# Mutating a minibinder against a Cytophagales thioredoxin domain-containing protein

Target sequence: MKKILFVLALLIGSFATQAQNFKTIKLADLEKIMEPKDDKIYVVNFWATWCRPCIKELPYFERLQKKYADKNVKVILLAVEDAEQKVKIFIKKKKIQSQVYLLTGAKVDKWVPKVDKDWDGAIPVTLFIDGKTKKREFHMGDLTEADLNKKVESIVKQTK

Starting binder: QRLSPIKRELLRYFLKKYRKRRGNMRAAAARLERFAAAINNDDDDDYYLRVRFDERNERVFFFFFSP

All structures and binding effects described here are computed, and none is measured.

## Helix 1 and the target surfaces around Asp82 and Asp120

Round 1 applies I6A+F14L+R31K to the starting binder, our initial working design. Binder Ile6 lies against target Val80, Glu81 and Asp82, while binder Phe14 touches target Asp120 and binder Arg31 forms a salt bridge with it. In the prediction, this set seems very unfavorable to binding. No reliable pose emerges, so contacts cannot explain the loss.

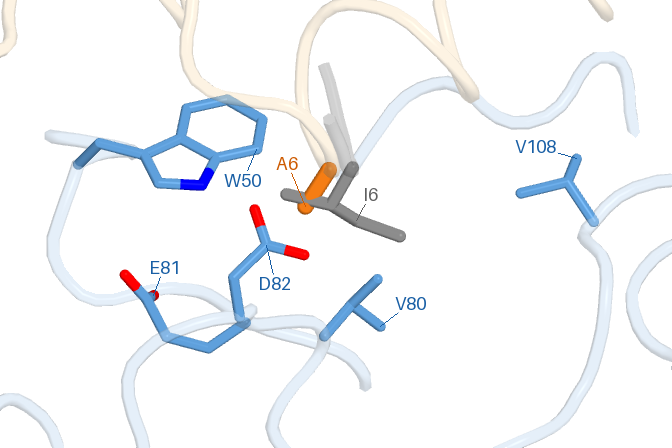
I6A near target Val80, Glu81 and Asp82, with the old side chain gray, the new one orange and target residues blue. The close-ups each come from a single predicted structure, whose polar contacts are dashed; the discussion ignores those that don't recur across predictions.

Round 2 tries K7R+Y13A. Binder Lys7 rests on target Trp50, and binder Tyr13 spans target Val108, Asp109, Val112, Pro113 and Asp120. If mutated this way, the binder is expected to bind far less strongly. Its placement is uncertain; removing such a well-surrounded ring is a plausible cause, though K7R may contribute.

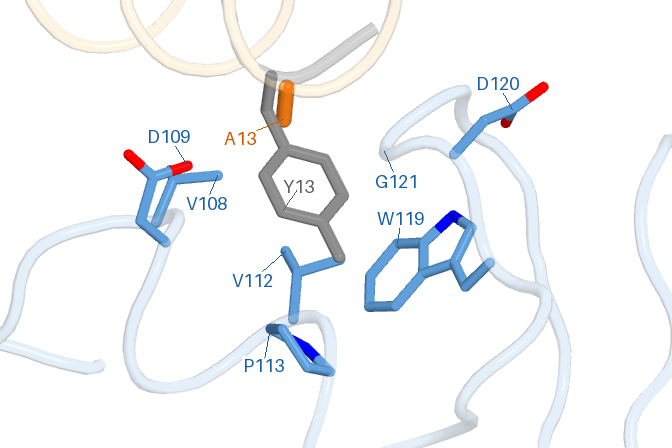
Y13A beside target Val108, Val112 and Pro113.

Round 3 is I6M+Y13F+K17L, revisiting binder Ile6 and Tyr13 and replacing Lys17, which hydrogen-bonds to the target's Lys117 backbone and touches its Asp120. Benchmarked against the working design, the variant ranks lower for predicted binding. Without a trustworthy pose, the cause stays open.

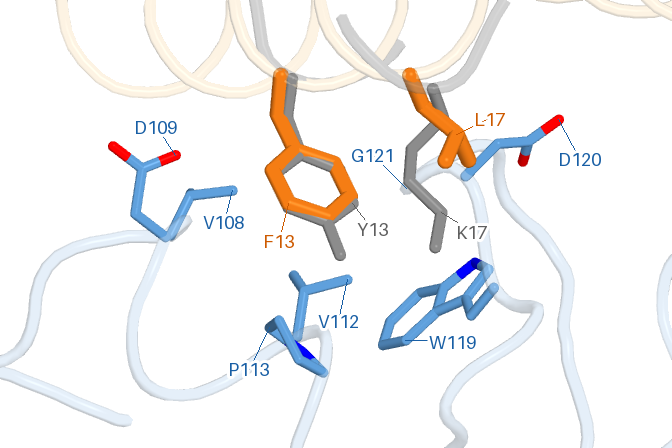
Y13F and K17L near target Val112, Trp119 and Asp120.

Round 4, I6E+F14L, again alters the binder's contacts with target Val80 to Asp82 and with Asp120. The variant's modelled binding badly underperforms the working design, and its pose is unresolved. Glutamate might be repelled by target Glu81 and Asp82, but F14L, shared with round 1, is also suspect.

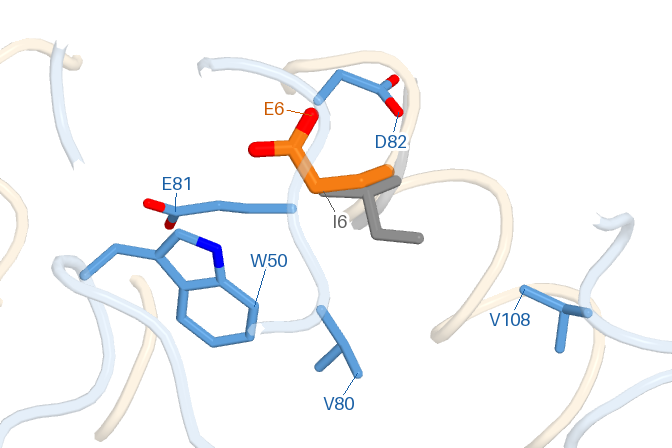
I6E beside target Val80, Glu81 and Asp82.

Round 5 combines F14M+K17F+F61V. Binder Phe14 and Lys17 both touch target Asp120; binder Phe61, on strand 2, has no lasting target contact. Here the mutations raise predicted binding, and the variant becomes the working design. Binder Met14 reaches target Asp120, Gly121 and Ala122, and binder Phe17 covers target Asp118, Trp119 and Asp120. Binder Tyr18 gains a hydrogen bond to Asp120, while binder Arg21 loses one to the Asp118 backbone. Fuller coverage of this target loop probably helps, though no mutation is isolated.

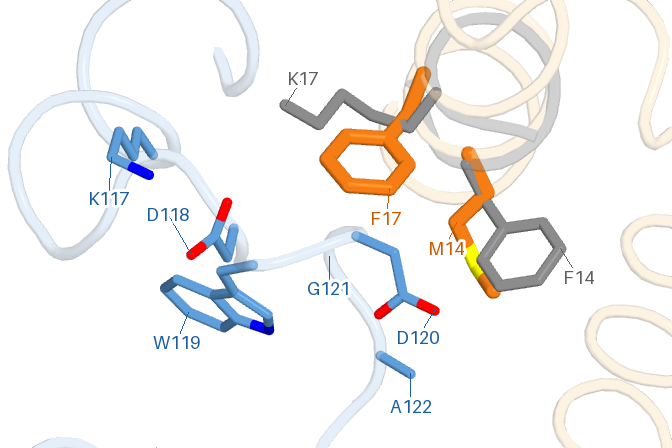
K17F and F14M along target Lys117 to Ala122.

Round 6 mutates binder Tyr13, on the target's Val108 to Pro113 patch, and binder loop residue Asp44, paired with target Lys86. Y13I+D44E on the binder: predicted binding down versus the working design. Glu44 keeps the salt bridge, but Ile13 misses target Pro113 and Asp120, and binder Lys16 loses its bridge to target Asp109. Isoleucine likely lacks a ring's reach.

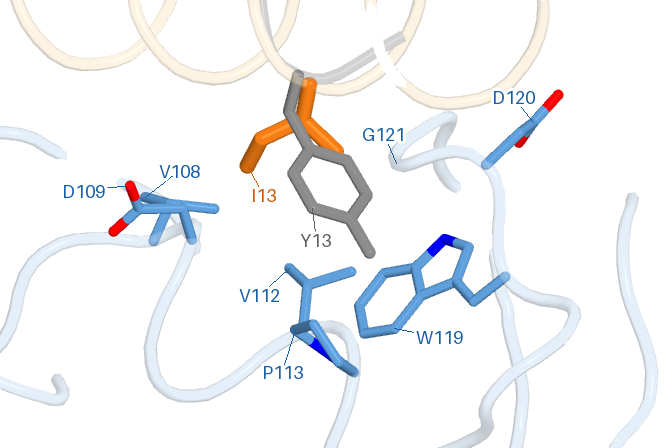
Y13I facing target Val108, Pro113 and Asp120.

Round 7 tests I6T+Y13F, at the target's Val80 and Val108 patches respectively. Placed in the working design, the pair seems inconsequential for computed binding and is not kept. Binder Thr6 packs less broadly but adds a hydrogen bond to target Asp82. Binder Phe13 retains all of tyrosine's partners, suggesting that the ring matters more than the hydroxyl.

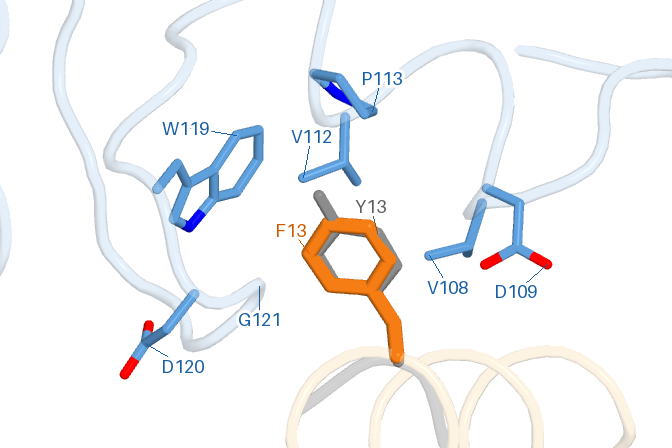
Y13F among target Val108, Val112, Pro113 and Gly121.

Round 8 is E9I+Y13F. One helical turn from Tyr13, binder Glu9 touches target Val108 and hydrogen-bonds to its backbone. With these mutations, the binder is predicted to bind much less strongly. It cannot be placed reliably. Since Y13F is tolerated in round 7, the likelier cause is isoleucine's inability to make a side-chain hydrogen bond.

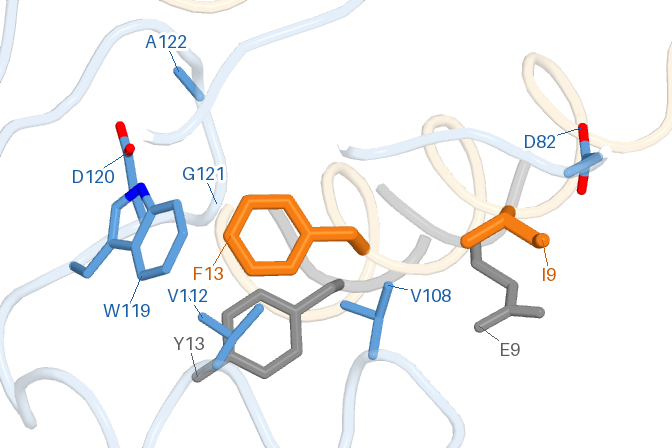
Y13F and E9I, laid onto the earlier design's pose, near target Val108, Val112 and Asp120.

Round 9 brings I6A+F17K+N41D. Binder Ile6 and Phe17 cover the target's Val80 and Asp120 loops, and binder Asn41, in a loop, hydrogen-bonds to target Arg52. Against the working design, the variant ranks far lower for modelled binding. Asp41 gains a salt bridge to Arg52, but Ala6 loses target Val80 and Lys17 loses target Trp119. Lost packing may outweigh the new charge pair.

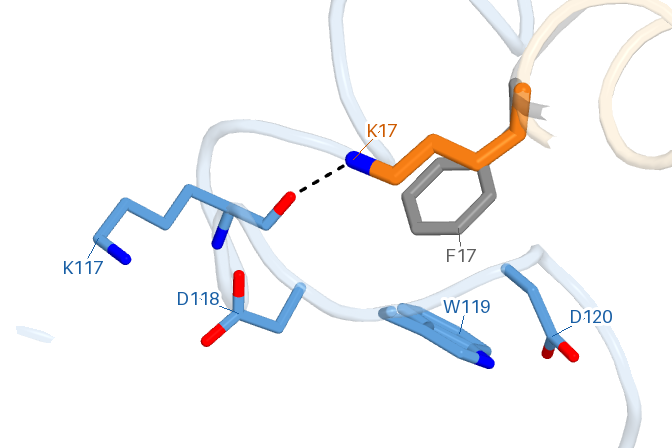
F17K beside target Lys117, Asp118, Trp119 and Asp120.

## Both helices and the target's Trp50 region

Round 10 makes A38D+I39M on helix 2. Binder Ala38 and Ile39 only graze target Trp50, with Ala38 also near target Cys51. The variant's predicted binding outperforms the working design, which it replaces. Binder Asp38 meets target Pro53 and forms a backbone-to-backbone hydrogen bond with target Arg52. Binder Met39 settles on Trp50, and binder Phe35 reaches target Ile123. Together the mutations appear to seat helix 2 more snugly.

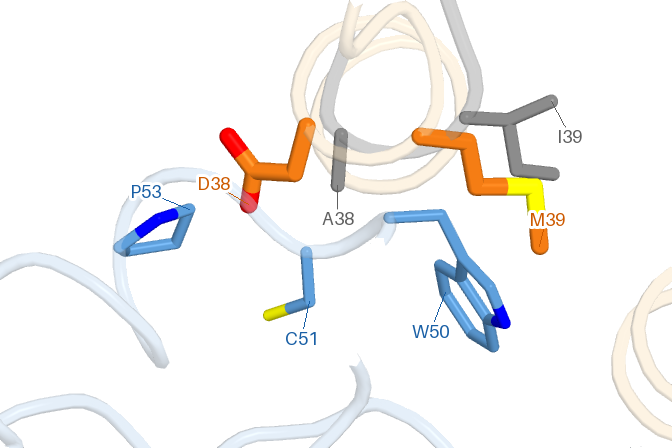
A38D and I39M by target Trp50, Cys51 and Pro53.

Round 11 tries E9Q+F35K. Binder Glu9 bonds to the target's Val108 backbone, and binder Phe35 lies against target Trp50, Ala122 and Ile123. Here the pair lowers computed binding. Gln9 keeps the hydrogen bond, whereas Lys35 trades Trp50 and Ile123 for a salt bridge with target Asp120. That is probably poor compensation for uncovering a hydrophobic surface.

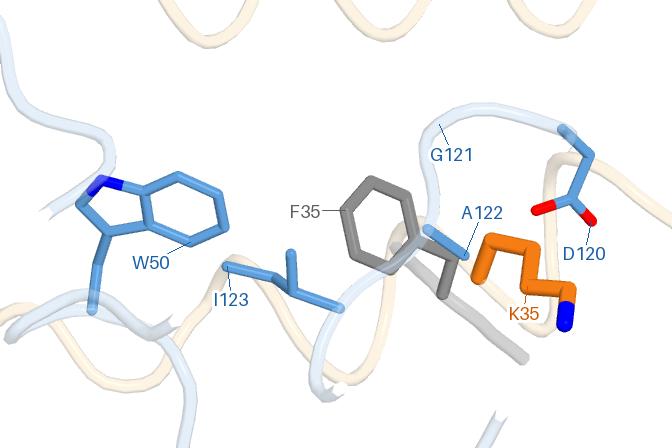
F35K among target Trp50, Asp120, Ala122 and Ile123.

Round 12 changes binder Met14, Asp38 and Asp44, which contact the target's Asp120 loop, Arg52 and Pro53, and Lys86, respectively. M14W+D38M+D44I on the binder: predicted binding sharply down. Trp14 bonds to the Asp120 backbone but leaves target Gly121 and Ala122, Met38 loses the Arg52 bond, and Ile44 touches Lys86 without a salt bridge. Any of these losses could matter.

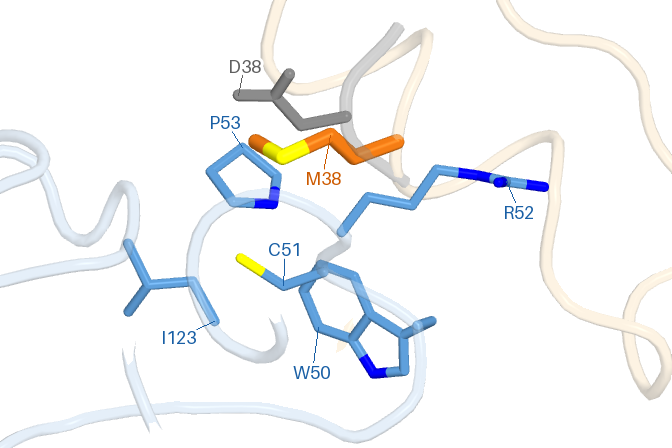
D38M near target Cys51, Arg52 and Pro53.

Round 13, I6L+D38S, alters the binder's contacts with the target's Val80 patch and its Arg52 and Pro53. The pair seems unfavorable to modelled binding. Binder Leu6 keeps isoleucine's partners, but binder Ser38 loses the Arg52 hydrogen bond and merely brushes the target, making it the likelier cause.

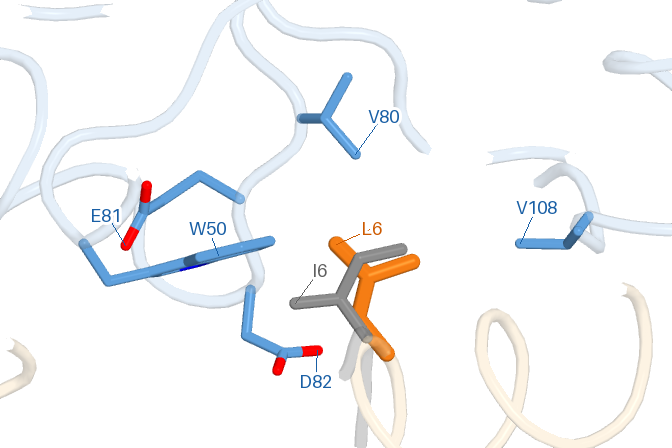
I6L against target Val80, Glu81 and Asp82.

Round 14 tests S4K+E9Q. Binder Ser4, in a loop, hydrogen-bonds to target Asp82, and binder Glu9 to target Val108. So mutated, the binder is expected to bind about as strongly, and the working design stands. Lys4 loses its bond and approaches the like-charged target Lys86, while Gln9 keeps its own and touches target Lys107. The effects may be small or may cancel.

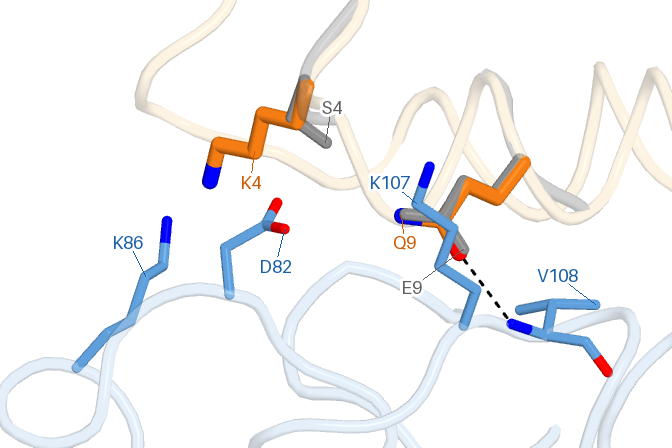
E9Q and S4K with target Asp82, Lys86, Lys107 and Val108.

Round 15 is K7I+D38L. Binder Lys7 touches target Trp50, and binder Asp38 engages target Arg52 and Pro53. Benchmarked against the working design, the variant ranks lower for predicted binding. Ile7 still meets Trp50, but Leu38 makes only glancing contact. As with methionine and serine there, the backbone bond disappears, suggesting that aspartate helps position this part of the helix.

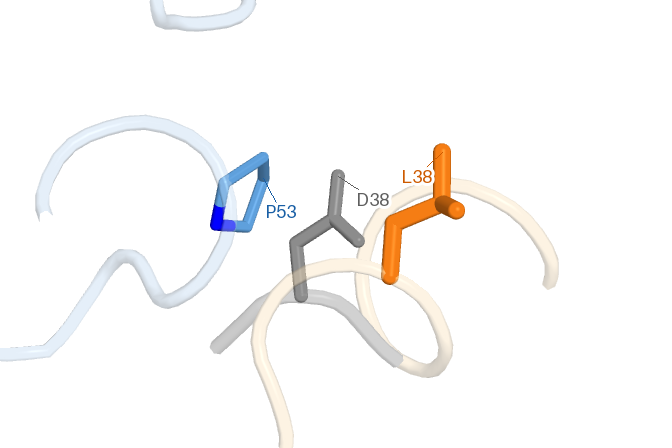
D38L next to target Pro53.

Round 16 applies I6E+F35E, replacing binder side chains that cover target Val80 to Asp82 and target Trp50, Ala122 and Ile123. The variant's computed binding greatly underperforms the working design. No dependable pose results, but placing carboxylates against nonpolar groups and near the target's own acids is plausibly costly.

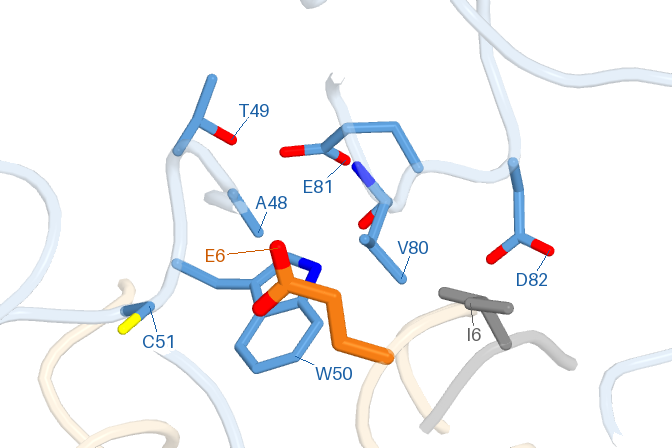
I6E, laid onto the earlier design's pose, near target Trp50, Val80 and Asp82.

Round 17 makes R31V+M39W. Binder Arg31 pairs with target Asp120, and binder Met39 rests on target Trp50. Here the mutations lower predicted binding steeply, leaving the pose uncertain. Valine cannot form the salt bridge and tryptophan may be too bulky, but the two effects cannot be separated.

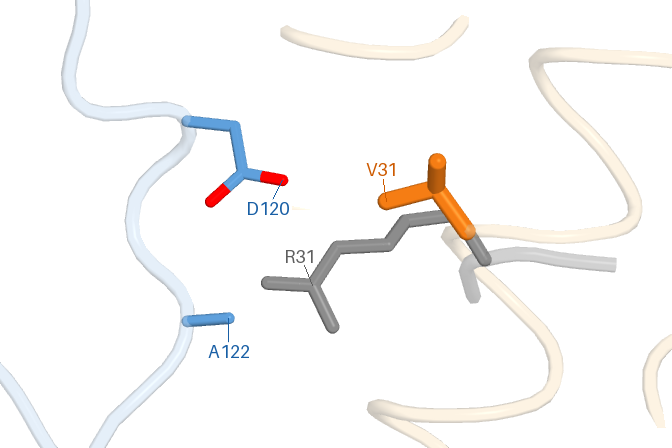
R31V, laid onto the earlier design's pose, by target Asp120 and Ala122.

## The interface rim and helix 1

Round 18 changes binder Arg22, in a loop, and Ala37, on helix 2; neither contacts the target consistently. R22G+A37D on the binder: modelled binding up, and both are carried forward. Asp37 only skims target Arg52, so contacts explain little. Longer-range attraction to that arginine, or a more relaxed loop with glycine, might contribute.

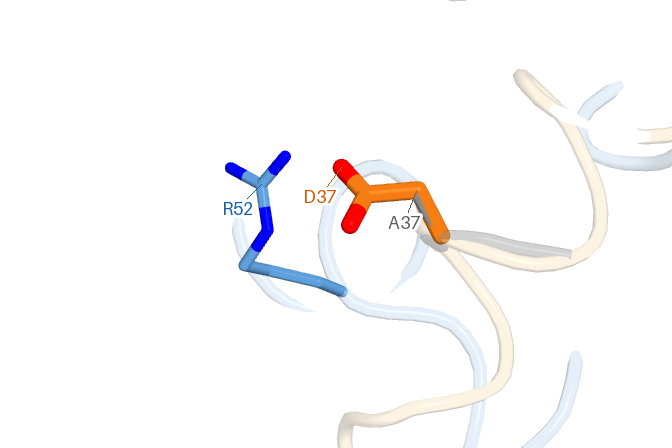
A37D near target Arg52.

Round 19 tries P5E+F17E. Binder Pro5 sits on target Asp82, and binder Phe17 across target Asp118 to Asp120. In the working design, the pair seems unfavorable to predicted binding. Glu17 retains only Asp120, Glu5 takes over binder Ile6's backbone bond to Asp82, and binder Glu9 loses its polar links to target Lys107 and Val108. Reduced packing and repulsion between acids are likely reasons.

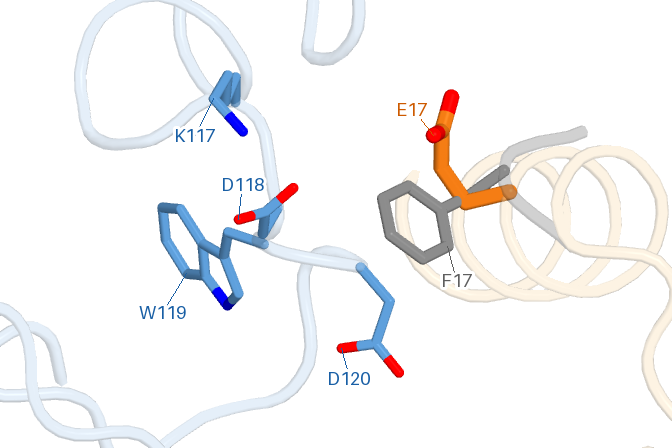
F17E beside target Asp118, Trp119 and Asp120.

## What the target wants from a binder

The best design is that of round 18, carrying F14M+K17F+R22G+A37D+A38D+I39M+F61V. Its predicted binding ranks far above the starting binder's, and its interface is modelled with confidence.

Final binder: QRLSPIKRELLRYMLKFYRKRGGNMRAAAARLERFADDMNNDDDDDYYLRVRFDERNERVVFFFFSP

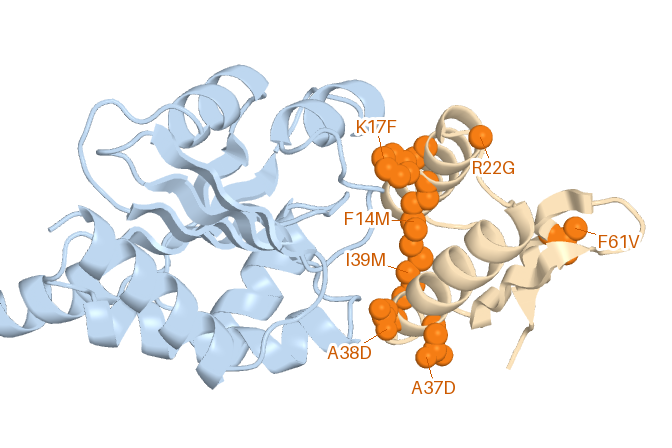
The final complex, with the target pale blue, the binder pale orange and side chains that differ from the start as orange spheres.

On binder helix 1, the predictions favor isoleucine at position 6 against target Val80, a hydrogen-bonding side chain at 9 for the target's Val108 backbone, and an aromatic ring at 13 over target Val112 and Pro113. Threonine at 6 and glutamine at 9 appear tolerable. Methionine at 14 with phenylalanine at 17 suits the target's Asp118 to Ala122 loop, which seems to reward broad packing despite its charges.

On helix 2, they favor phenylalanine at 35 and methionine at 39 around target Trp50, with aspartate at 38 beside target Arg52, a salt bridge in the final model. Binder Arg31 and Asp44 keep their bridges to target Asp120 and Lys86.

The predictions disfavor variants with alanine at 6 or 13, charge at 6, 17 or 35, leucine or tryptophan at 14, isoleucine at 9, or any tested replacement for Asp38. Because every round combines mutations, each single-position preference remains an inference.